The chemical problem at this site was how to cover a largely hydrophobic surface with charges around its rim. The target, a DUF952 domain-containing protein from Streptomyces, presented leucine, methionine, proline and tryptophan side chains from helices, strands and loops, bordered by acidic and basic groups. A binder had to bury the former without stranding the latter away from water or a partner.

The target sequence, possibly a single domain of the protein, was: MIFHVVPLDDWLLAPDRPYSPRVLAEDGFIPCTADEQHALAVADTRFRAAVGPVMALMIDEQRLDARVRWEPAPLIYGRVNRSAVAGMLEVRRDAEGRALALALWS

The starting design, a 75-residue helical minibinder, was: MSRREEIRRLIKEAYELALIVNRAIREGKMGEEAKRALEELERVIEEAEELAKEEPEFYDQIEQLINLYRYLKAQ

Folding the sequences together gives this model.
């Protein structure tokens, strides 16, 4: 299981297509984390100023069409087929946008 | 249209409705369009769930949409 932090709006866009964030076009890969602790840290740093809900996607590498390389963190070299997402965690944030915890959404 | 294609269409519609609702929540303005979208989201998810009863490839995605609806309704 690898984790990818994304604003909910960005995940909801173009749902009939594989997930393709701007960072994929810009950098050639989608950065992920190996665990929840590092995902929370990414949310706390790179998404501090995000408006609206922020999620951590739980991505099953075995379902993923794109190649994953570990350098040393996992990087997805392609779009994410939606069927590869096994679940989502809500990033709970305080009023300043500090990422406090990951919570099971279901 | 095949059953799977119809399920995919409903899932797409559900995501589009959820986007409308989420944007309204972000803006602090739950107007009539967003309220109607939330009601329709529930109906669309229920229809997709019914059609997908024997389609395991969609179970995780439909469960995620049900949870998304509950989250959006609670906001």
């Amino acid at each position: 299981m690898i984790f990818h932090v994304v604003p909910l709006d960005d995940w909801l866009l173009a749902p009939d297509r594989p997930y393709s964030p701007r960072v994929l076009a810009e950098d050639g890969f989608i950065p992920c984390t190996a665990d929840e602790q590092h995902a929370l840290a990414v949310a706390d740093t790179r998404f501090r100023a995000a408006v609206g809900p922020v999620m951590a996607l739980m991505i099953d590498e075995q379902r993923l069409d794109a190649r994953v390389r570990w350098e040393p963190a996992p990087l997805i070299y392609g779009r994410v087929n939606r069927s590869a997402v096994a679940g989502m965690l809500e990033v709970r944030r305080d009023a300043e946008g500090r990422a406090l915890a990951l919570a099971l959404w279901s | 249209m095949s059953r799977r294609e119809e399920i995919r269409r409903l899932i797409k519609e559900a995501y589009e409705l959820a986007l409308i609702v989420n944007r309204a929540i972000r803006e602090g303005k739950m107007g009539e369009e967003a309220k109607r979208a939330l009601e329709e989201l529930e109906r669309v998810i229920e229809e997709a769930e019914e059609l997908a009863k024997e389609e395991p490839e969609f179970y995780d995605q439909i469960e995620q949409l049900i949870n998304l609806y509950r989250y959006l309704k609670a906001q």

All structures and binding changes here were predicted by computation, and none was measured. The binder's first helix lay along the target's Leu8 to Asp16, while its third helix reached from the target's Arg63 and Val85 to Pro53, Glu90 and Trp105. Each round made an edit to the parent, meaning the best design up to that point.

With L68P, in the first round, the binder was expected to bind far less tightly. Its Leu68, in the third helix, had rested against the target's Leu8 and Trp105, and the variant could not be placed on the target with confidence. Proline lacks a backbone NH and has little reach, so it probably disturbed the helix as well as removing a hydrophobic contact.

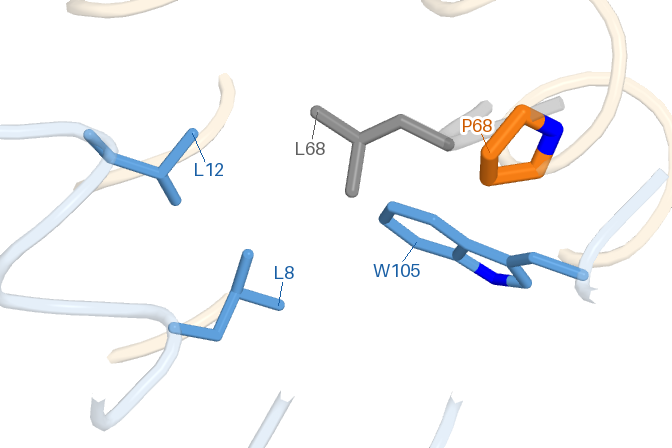
L68P near the target's Leu8, Leu12 and Trp105, with the variant laid onto the parent's pose, the old side chain gray, the new one orange and target residues blue. The close-ups each come from a single predicted structure, whose polar contacts are dashed; the text counts only contacts that most of the models share.

What N22D did in the prediction was reduce binding sharply. Asn22, on the binder's first helix, had touched the target's Leu8 and hydrogen-bonded to Asp9. No reliable pose emerged for the variant. Aspartate keeps the shape of asparagine but cannot normally donate that bond, and a negative charge beside Asp9 was a plausible source of repulsion.

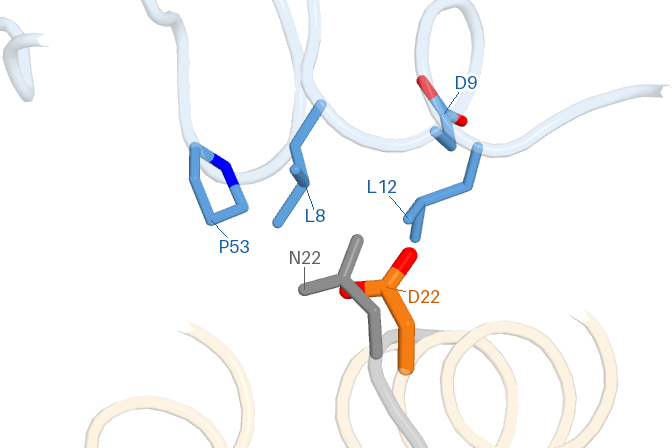
N22D with the target's Leu8, Asp9, Leu12 and Pro53.

Owing to Y15W, the modelled complex weakened. The binder's Tyr15, also on the first helix, had lain against the target's Trp11, Leu12 and Pro15. Tryptophan offered more aromatic surface, but the larger ring may not have fitted there. The variant's pose was too uncertain to check this.

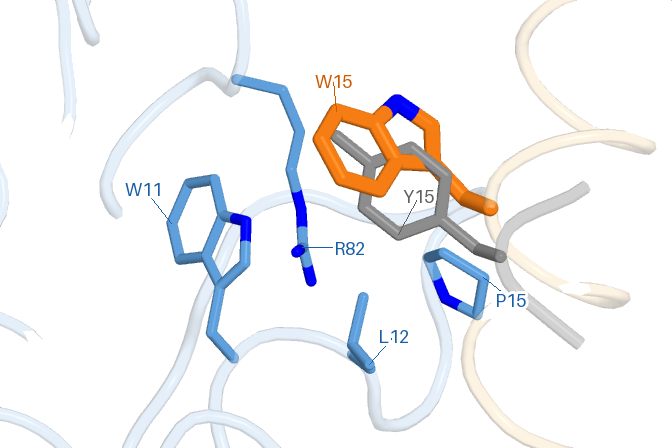
Y15W with the target's Trp11, Leu12, Pro15 and Arg82.

R23K left the binder likely on par with the parent. Arg23, on the first helix, had formed a salt bridge with the target's Asp9, whereas the lysine only grazed that residue. The bridge apparently contributed little, perhaps because the charge was retained and the binder's Arg26 was also within reach of Asp9. The parent stayed as it was.

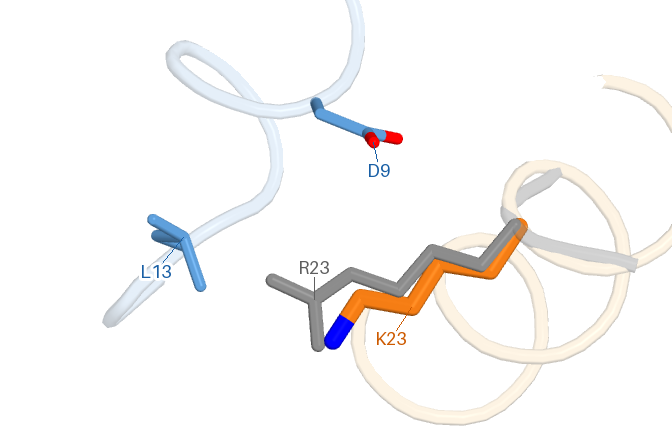
R23K with the target's Asp9 and Leu13.

Introduced into this binder, N22H was a predicted setback, though a smaller one than N22D. Once more, asparagine's contacts with the target's Leu8 and Asp9 gave way to an unreliable pose. Histidine can donate a hydrogen bond and adds no negative charge, but its ring is bulkier. Together, the two edits suggested that this position suited a compact, neutral side chain.

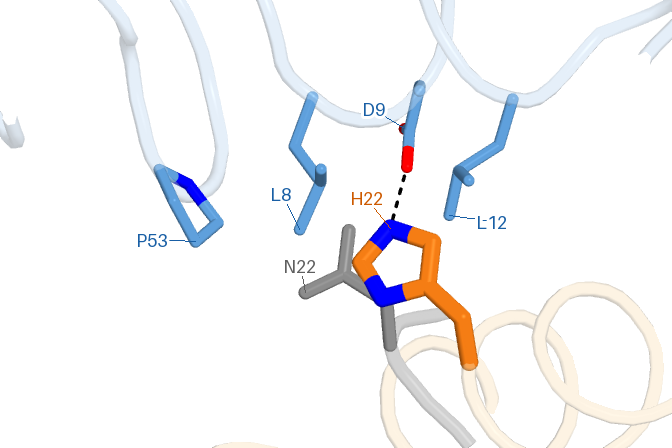
N22H with the target's Leu8, Asp9, Leu12 and Pro53.

With N67F, the binder was expected to bind more tightly. Asn67, on the third helix, had scarcely reached the target's Trp105, while the phenylalanine settled against Met55, Met88 and Trp105. Flexible methionines and an indole make good neighbors for an aromatic ring, and covering this underused nonpolar surface probably accounted for the gain. The variant became the parent.

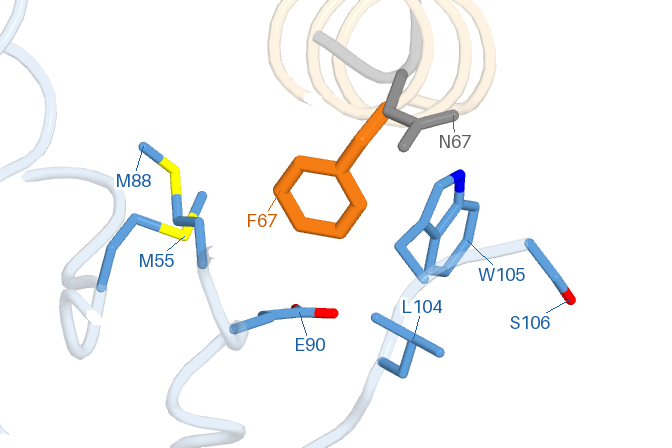
N67F with the target's Met55, Met88 and Trp105 among the surrounding residues.

The computed effect of E16R was to reduce binding. Neither glutamate nor arginine at this first-helix position kept up any contact with the target, but the salt bridge between the binder's Lys12 and the target's Asp16 disappeared. Glu16 sat a helical turn from Lys12 and may have helped orient it. That explanation was indirect, since the edited residue's own contacts did not account for the result.

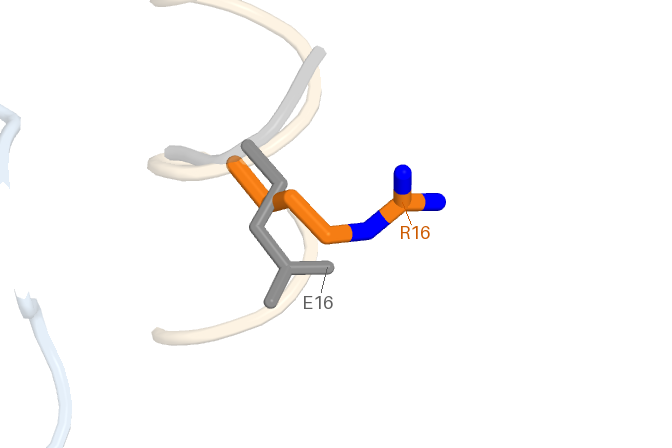
E16R, with no target residue close enough to be drawn.

Owing to Y71F, the predicted complex strengthened greatly. Tyr71, on the binder's third helix, had packed against the target's Pro53, Met55, Glu90 and Trp105. Phenylalanine kept all of these and reached Leu8 as well. On the first helix, the binder's Asn22 now met the target's Leu12, Arg23 packed against Asp9, and Ile25 touched Pro53, although the binder's Gln64 lost its hydrogen bond to the backbone of the target's Val85.

The chemical difference was just a hydroxyl, which had shown no hydrogen bond to the target. Burying an unpaired polar group is costly, and removing it probably let the ring, and the neighboring helix, seat more snugly. Y71F was carried forward with N67F.

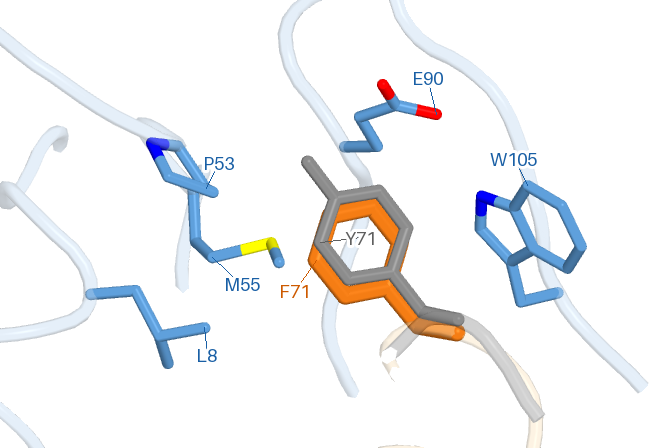
Y71F with the target's Leu8, Pro53, Met55, Glu90 and Trp105.

Q64I made the binder likely better than the parent. By this stage Gln64, on the third helix, was hydrogen-bonding to the target's Trp11 and touching Trp11 and Met88. Isoleucine lay against Val85 and Gly87 instead. The binder's Tyr15 took over the hydrogen bond to Trp11, and its Asp60 gained contact with the target's Ala86. Glycine leaves room for a branched side chain to approach a strand, so the edit seemed to add close nonpolar packing while Trp11 kept a polar partner. It joined the parent.

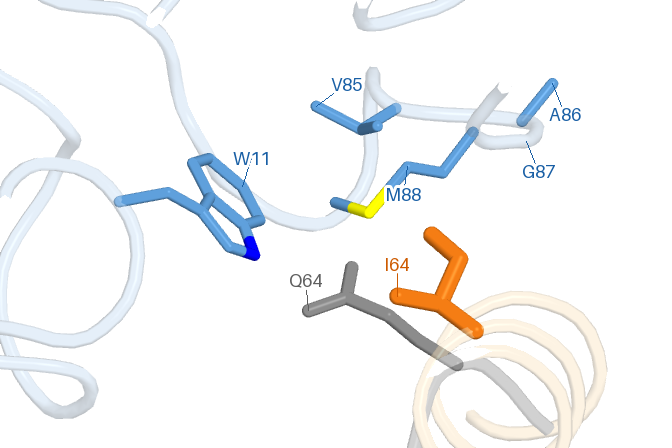
Q64I with the target's Trp11, Val85, Ala86, Gly87 and Met88.

Introduced into this parent, F71K was a major setback for predicted binding. The lysine formed a salt bridge with the target's Glu90 and still touched Pro53, but gave up the ring's contacts with Leu8, Met55 and Trp105. The binder's Arg23, Ile25 and Phe67 also lost some packing, while its Asn22 regained a hydrogen bond to the target's Asp9. The new polar contacts evidently did not repay the lost burial. As with tyrosine, the result suggested a nonpolar pocket, despite the acid at its edge.

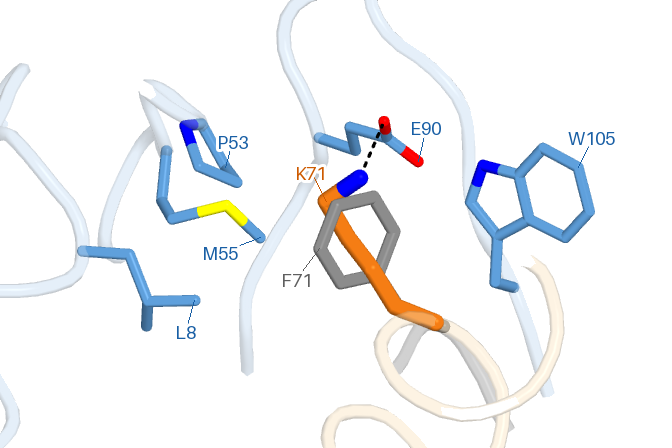
F71K with the target's Leu8, Pro53, Met55, Glu90 and Trp105.

With L68R, the binder was expected to bind much less tightly. Leu68 had been packing against the target's Leu8 and Met88. The variant adopted a different pose, in which the arginine touched the target's Phe3 and formed a salt bridge with Glu36. The original hydrophobic setting probably could not accommodate a charge, and the new bridge belonged to a displaced, less favored arrangement.

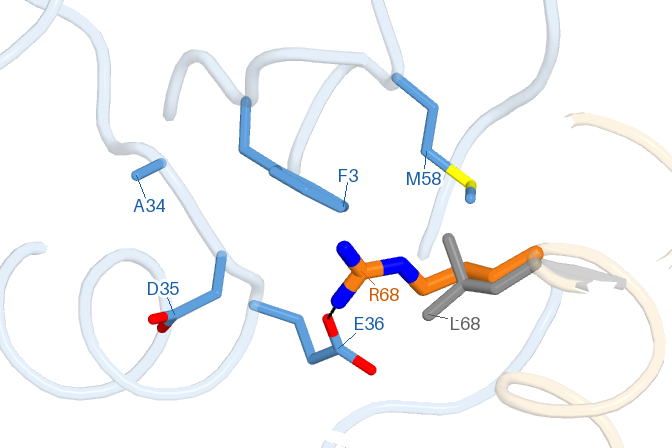
L68R near the target's Phe3, Asp35 and Glu36, with the old binder laid onto the new pose.

What Y15L did in the model was reduce binding. Leucine preserved the contacts with the target's Leu12 and Pro15 but lost both the packing and the hydrogen bond that tyrosine had made with Trp11. The binder's Ile64 picked up the target's Met88, but its Lys12 lost the bridge to Asp16 and its Asn22 came away from Leu12. With tryptophan also disfavored, hydrophobicity alone seemed insufficient, and tyrosine's reach and hydroxyl probably both mattered.

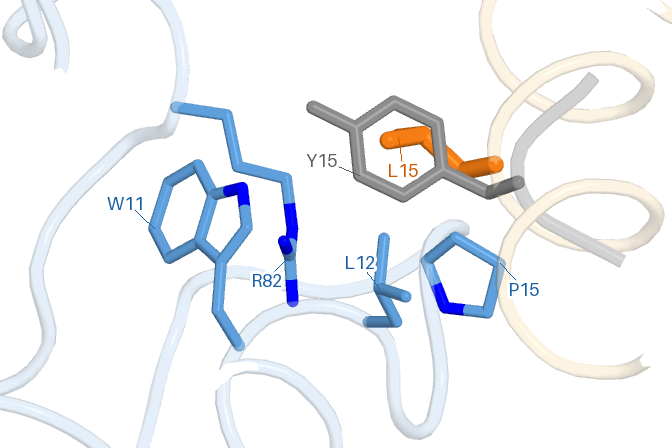
Y15L with the target's Trp11, Leu12, Pro15 and Arg82.

Owing to L68A, the modelled complex weakened severely. Alanine made no lasting contact with the target, leaving Leu8 and Met88 without their partner. The binder's Tyr15 lost its hydrogen bond to the target's Trp11, and its Arg23 and Asp60 lost packing, although Asn22 again bonded to the target's Asp9. Alanine suits a helix and carries no charge, so this round pointed to leucine's nonpolar bulk itself, which proline and arginine had also failed to replace.

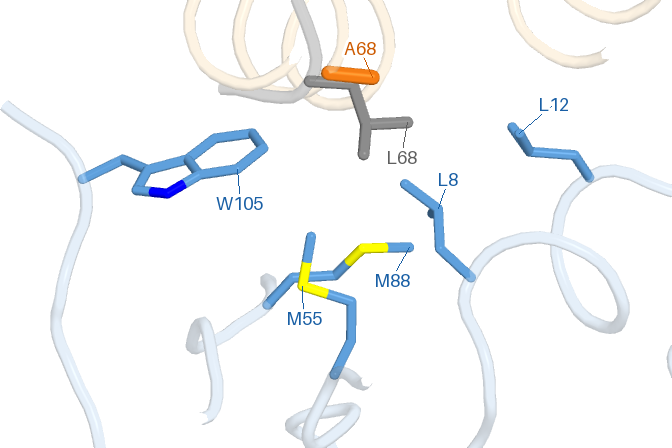
L68A with the target's Leu8, Leu12, Met55, Met88 and Trp105.

D60Y gave a binder likely on par with the parent. The binder's Asp60, on the third helix, had formed a salt bridge with the target's Arg63 and touched Ala86. Tyrosine hydrogen-bonded to the target's own Asp60 and lay against that residue, Arg63, Val85 and Ala86. The binder's Gln61 gained contact with the target's Arg82 and its Ile64 with Met88, while its Phe67 slipped off Glu90. The broader contact apparently only offset what was given up, and the edit was not kept.

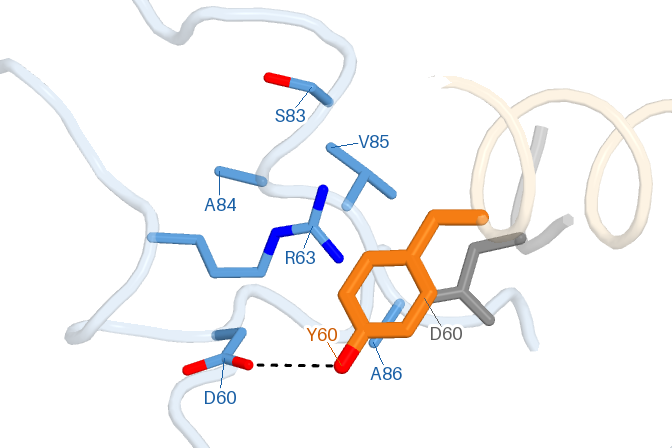
D60Y with the target's Asp60, Arg63, Val85 and Ala86.

Introduced into this binder, R26I was a neutral change for predicted binding. Arg26, on the first helix, had formed a salt bridge with the target's Asp9 and touched Gly52. Isoleucine packed against both, with no charge to pair. A salt bridge exposed to water often yields little net benefit, which may be why plain packing could stand in for it. The parent kept its arginine.

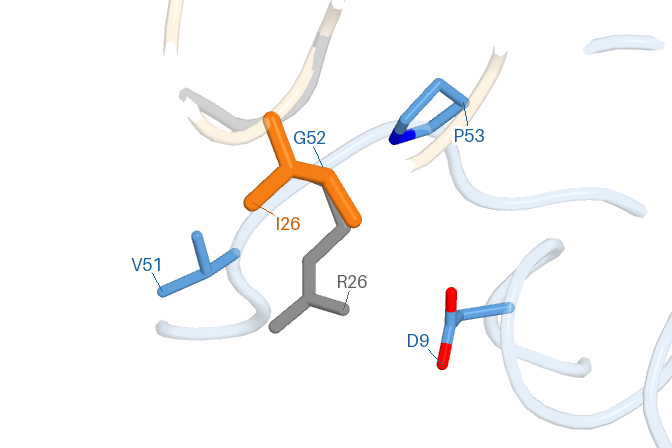
R26I with the target's Asp9, Val51, Gly52 and Pro53.

With R26M, the binder was expected to bind about as tightly as the parent. Methionine likewise gave up the bridge, lying against the target's Asp9 and reaching Val51 in place of Gly52. Charged, branched and flexible nonpolar side chains had now fared alike here, suggesting a tolerant rim position. This edit was not carried forward either.

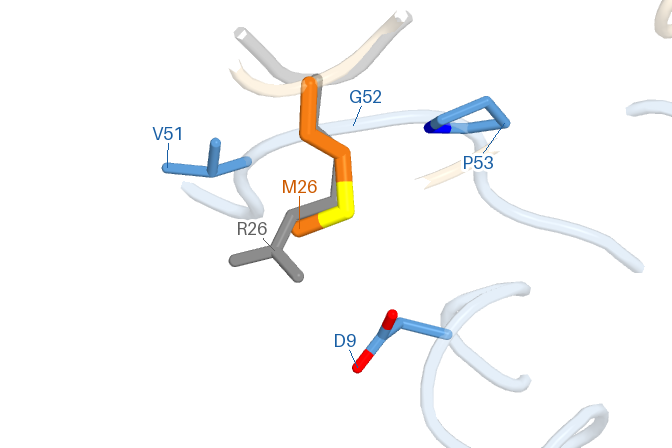
R26M with the target's Asp9, Val51, Gly52 and Pro53.

The predicted effect of Y15R was a steep drop in binding. Where tyrosine had engaged the target's Trp11, Leu12 and Pro15, arginine found no stable contact, and the pose shifted. The binder's Lys12 lost its bridge to the target's Asp16, Asn22 left Leu12, and Arg23 stopped packing against Asp9. Leucine had at least covered part of this nonpolar patch, whereas a charged side chain apparently could not hold the first helix in place.

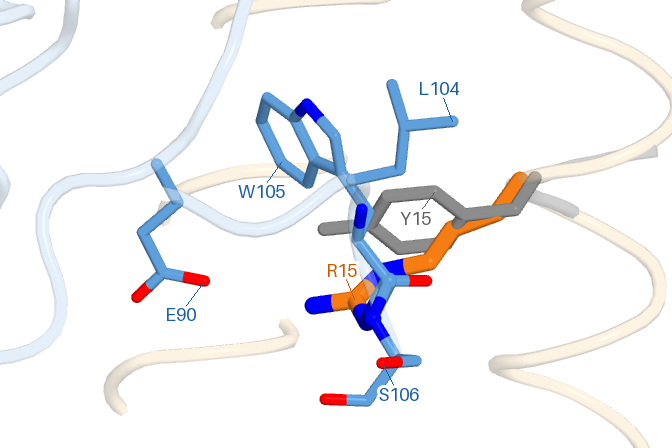
Y15R with the target's Glu90, Leu104, Trp105 and Ser106, with the old binder laid onto the new pose.

Owing to F67W, the computed complex weakened. In the parent, Phe67 lay against the target's Met55, Met88, Leu89, Glu90, Leu104 and Trp105. Tryptophan retained only Trp105, adding a hydrogen bond to its backbone, and the binder's Asp60 lost contact with the target's Ala86. The indole was probably too large to sit where the phenyl ring had. Asparagine had seemingly underfilled this space and tryptophan overfilled it.

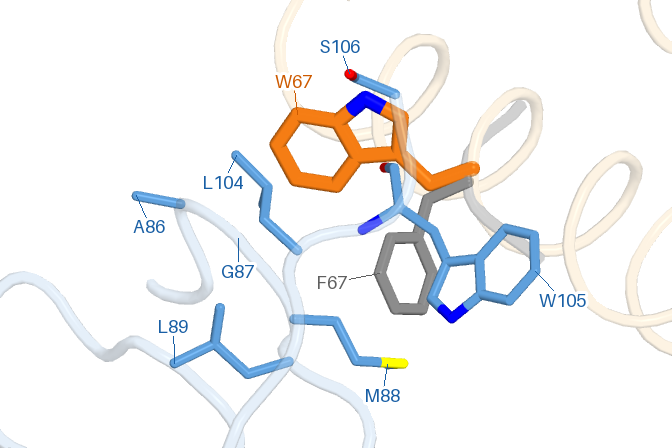
F67W with the target's Met88, Leu89, Leu104 and Trp105 among the surrounding residues.

The best design overall carried Q64I/N67F/Y71F, all on the third helix. It was predicted to bind far better than the starting design, with a confidently modelled interface.

Its sequence was: MSRREEIRRLIKEAYELALIVNRAIREGKMGEEAKRALEELERVIEEAEELAKEEPEFYDQIEILIFLYRFLKAQ

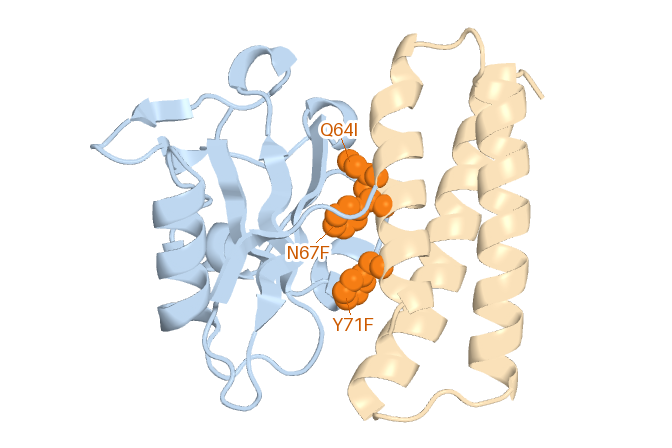
The whole final complex, with the target pale blue, the binder pale orange and the side chains that differ from the start shown as orange spheres.

The predictions favored a closely fitted hydrophobic face on the binder's third helix. That meant phenylalanine at 71 among the target's Leu8, Pro53, Met55 and Trp105, phenylalanine at 67 against Met55, Met88 and Trp105, leucine at 68 against Leu8 and Met88, and isoleucine at 64 over Val85 and Gly87. On the binder's first helix, they favored tyrosine at 15, for the target's Trp11, Leu12 and Pro15, and a compact, neutral asparagine at 22. They also favored keeping the binder's Glu16, possibly for its influence on the bridge from Lys12 to the target's Asp16. Binder positions 23, 26 and 60 tolerated the replacements tried, even when a salt bridge was lost.

The predictions argued against positive charge at binder positions 15, 68 and 71, an acid or a histidine ring at 22, proline or alanine at 68, leucine at 15, and tryptophan at 15 or 67. In these models, a new hydrogen bond or salt bridge did not make up for leaving the target's central nonpolar surface poorly covered.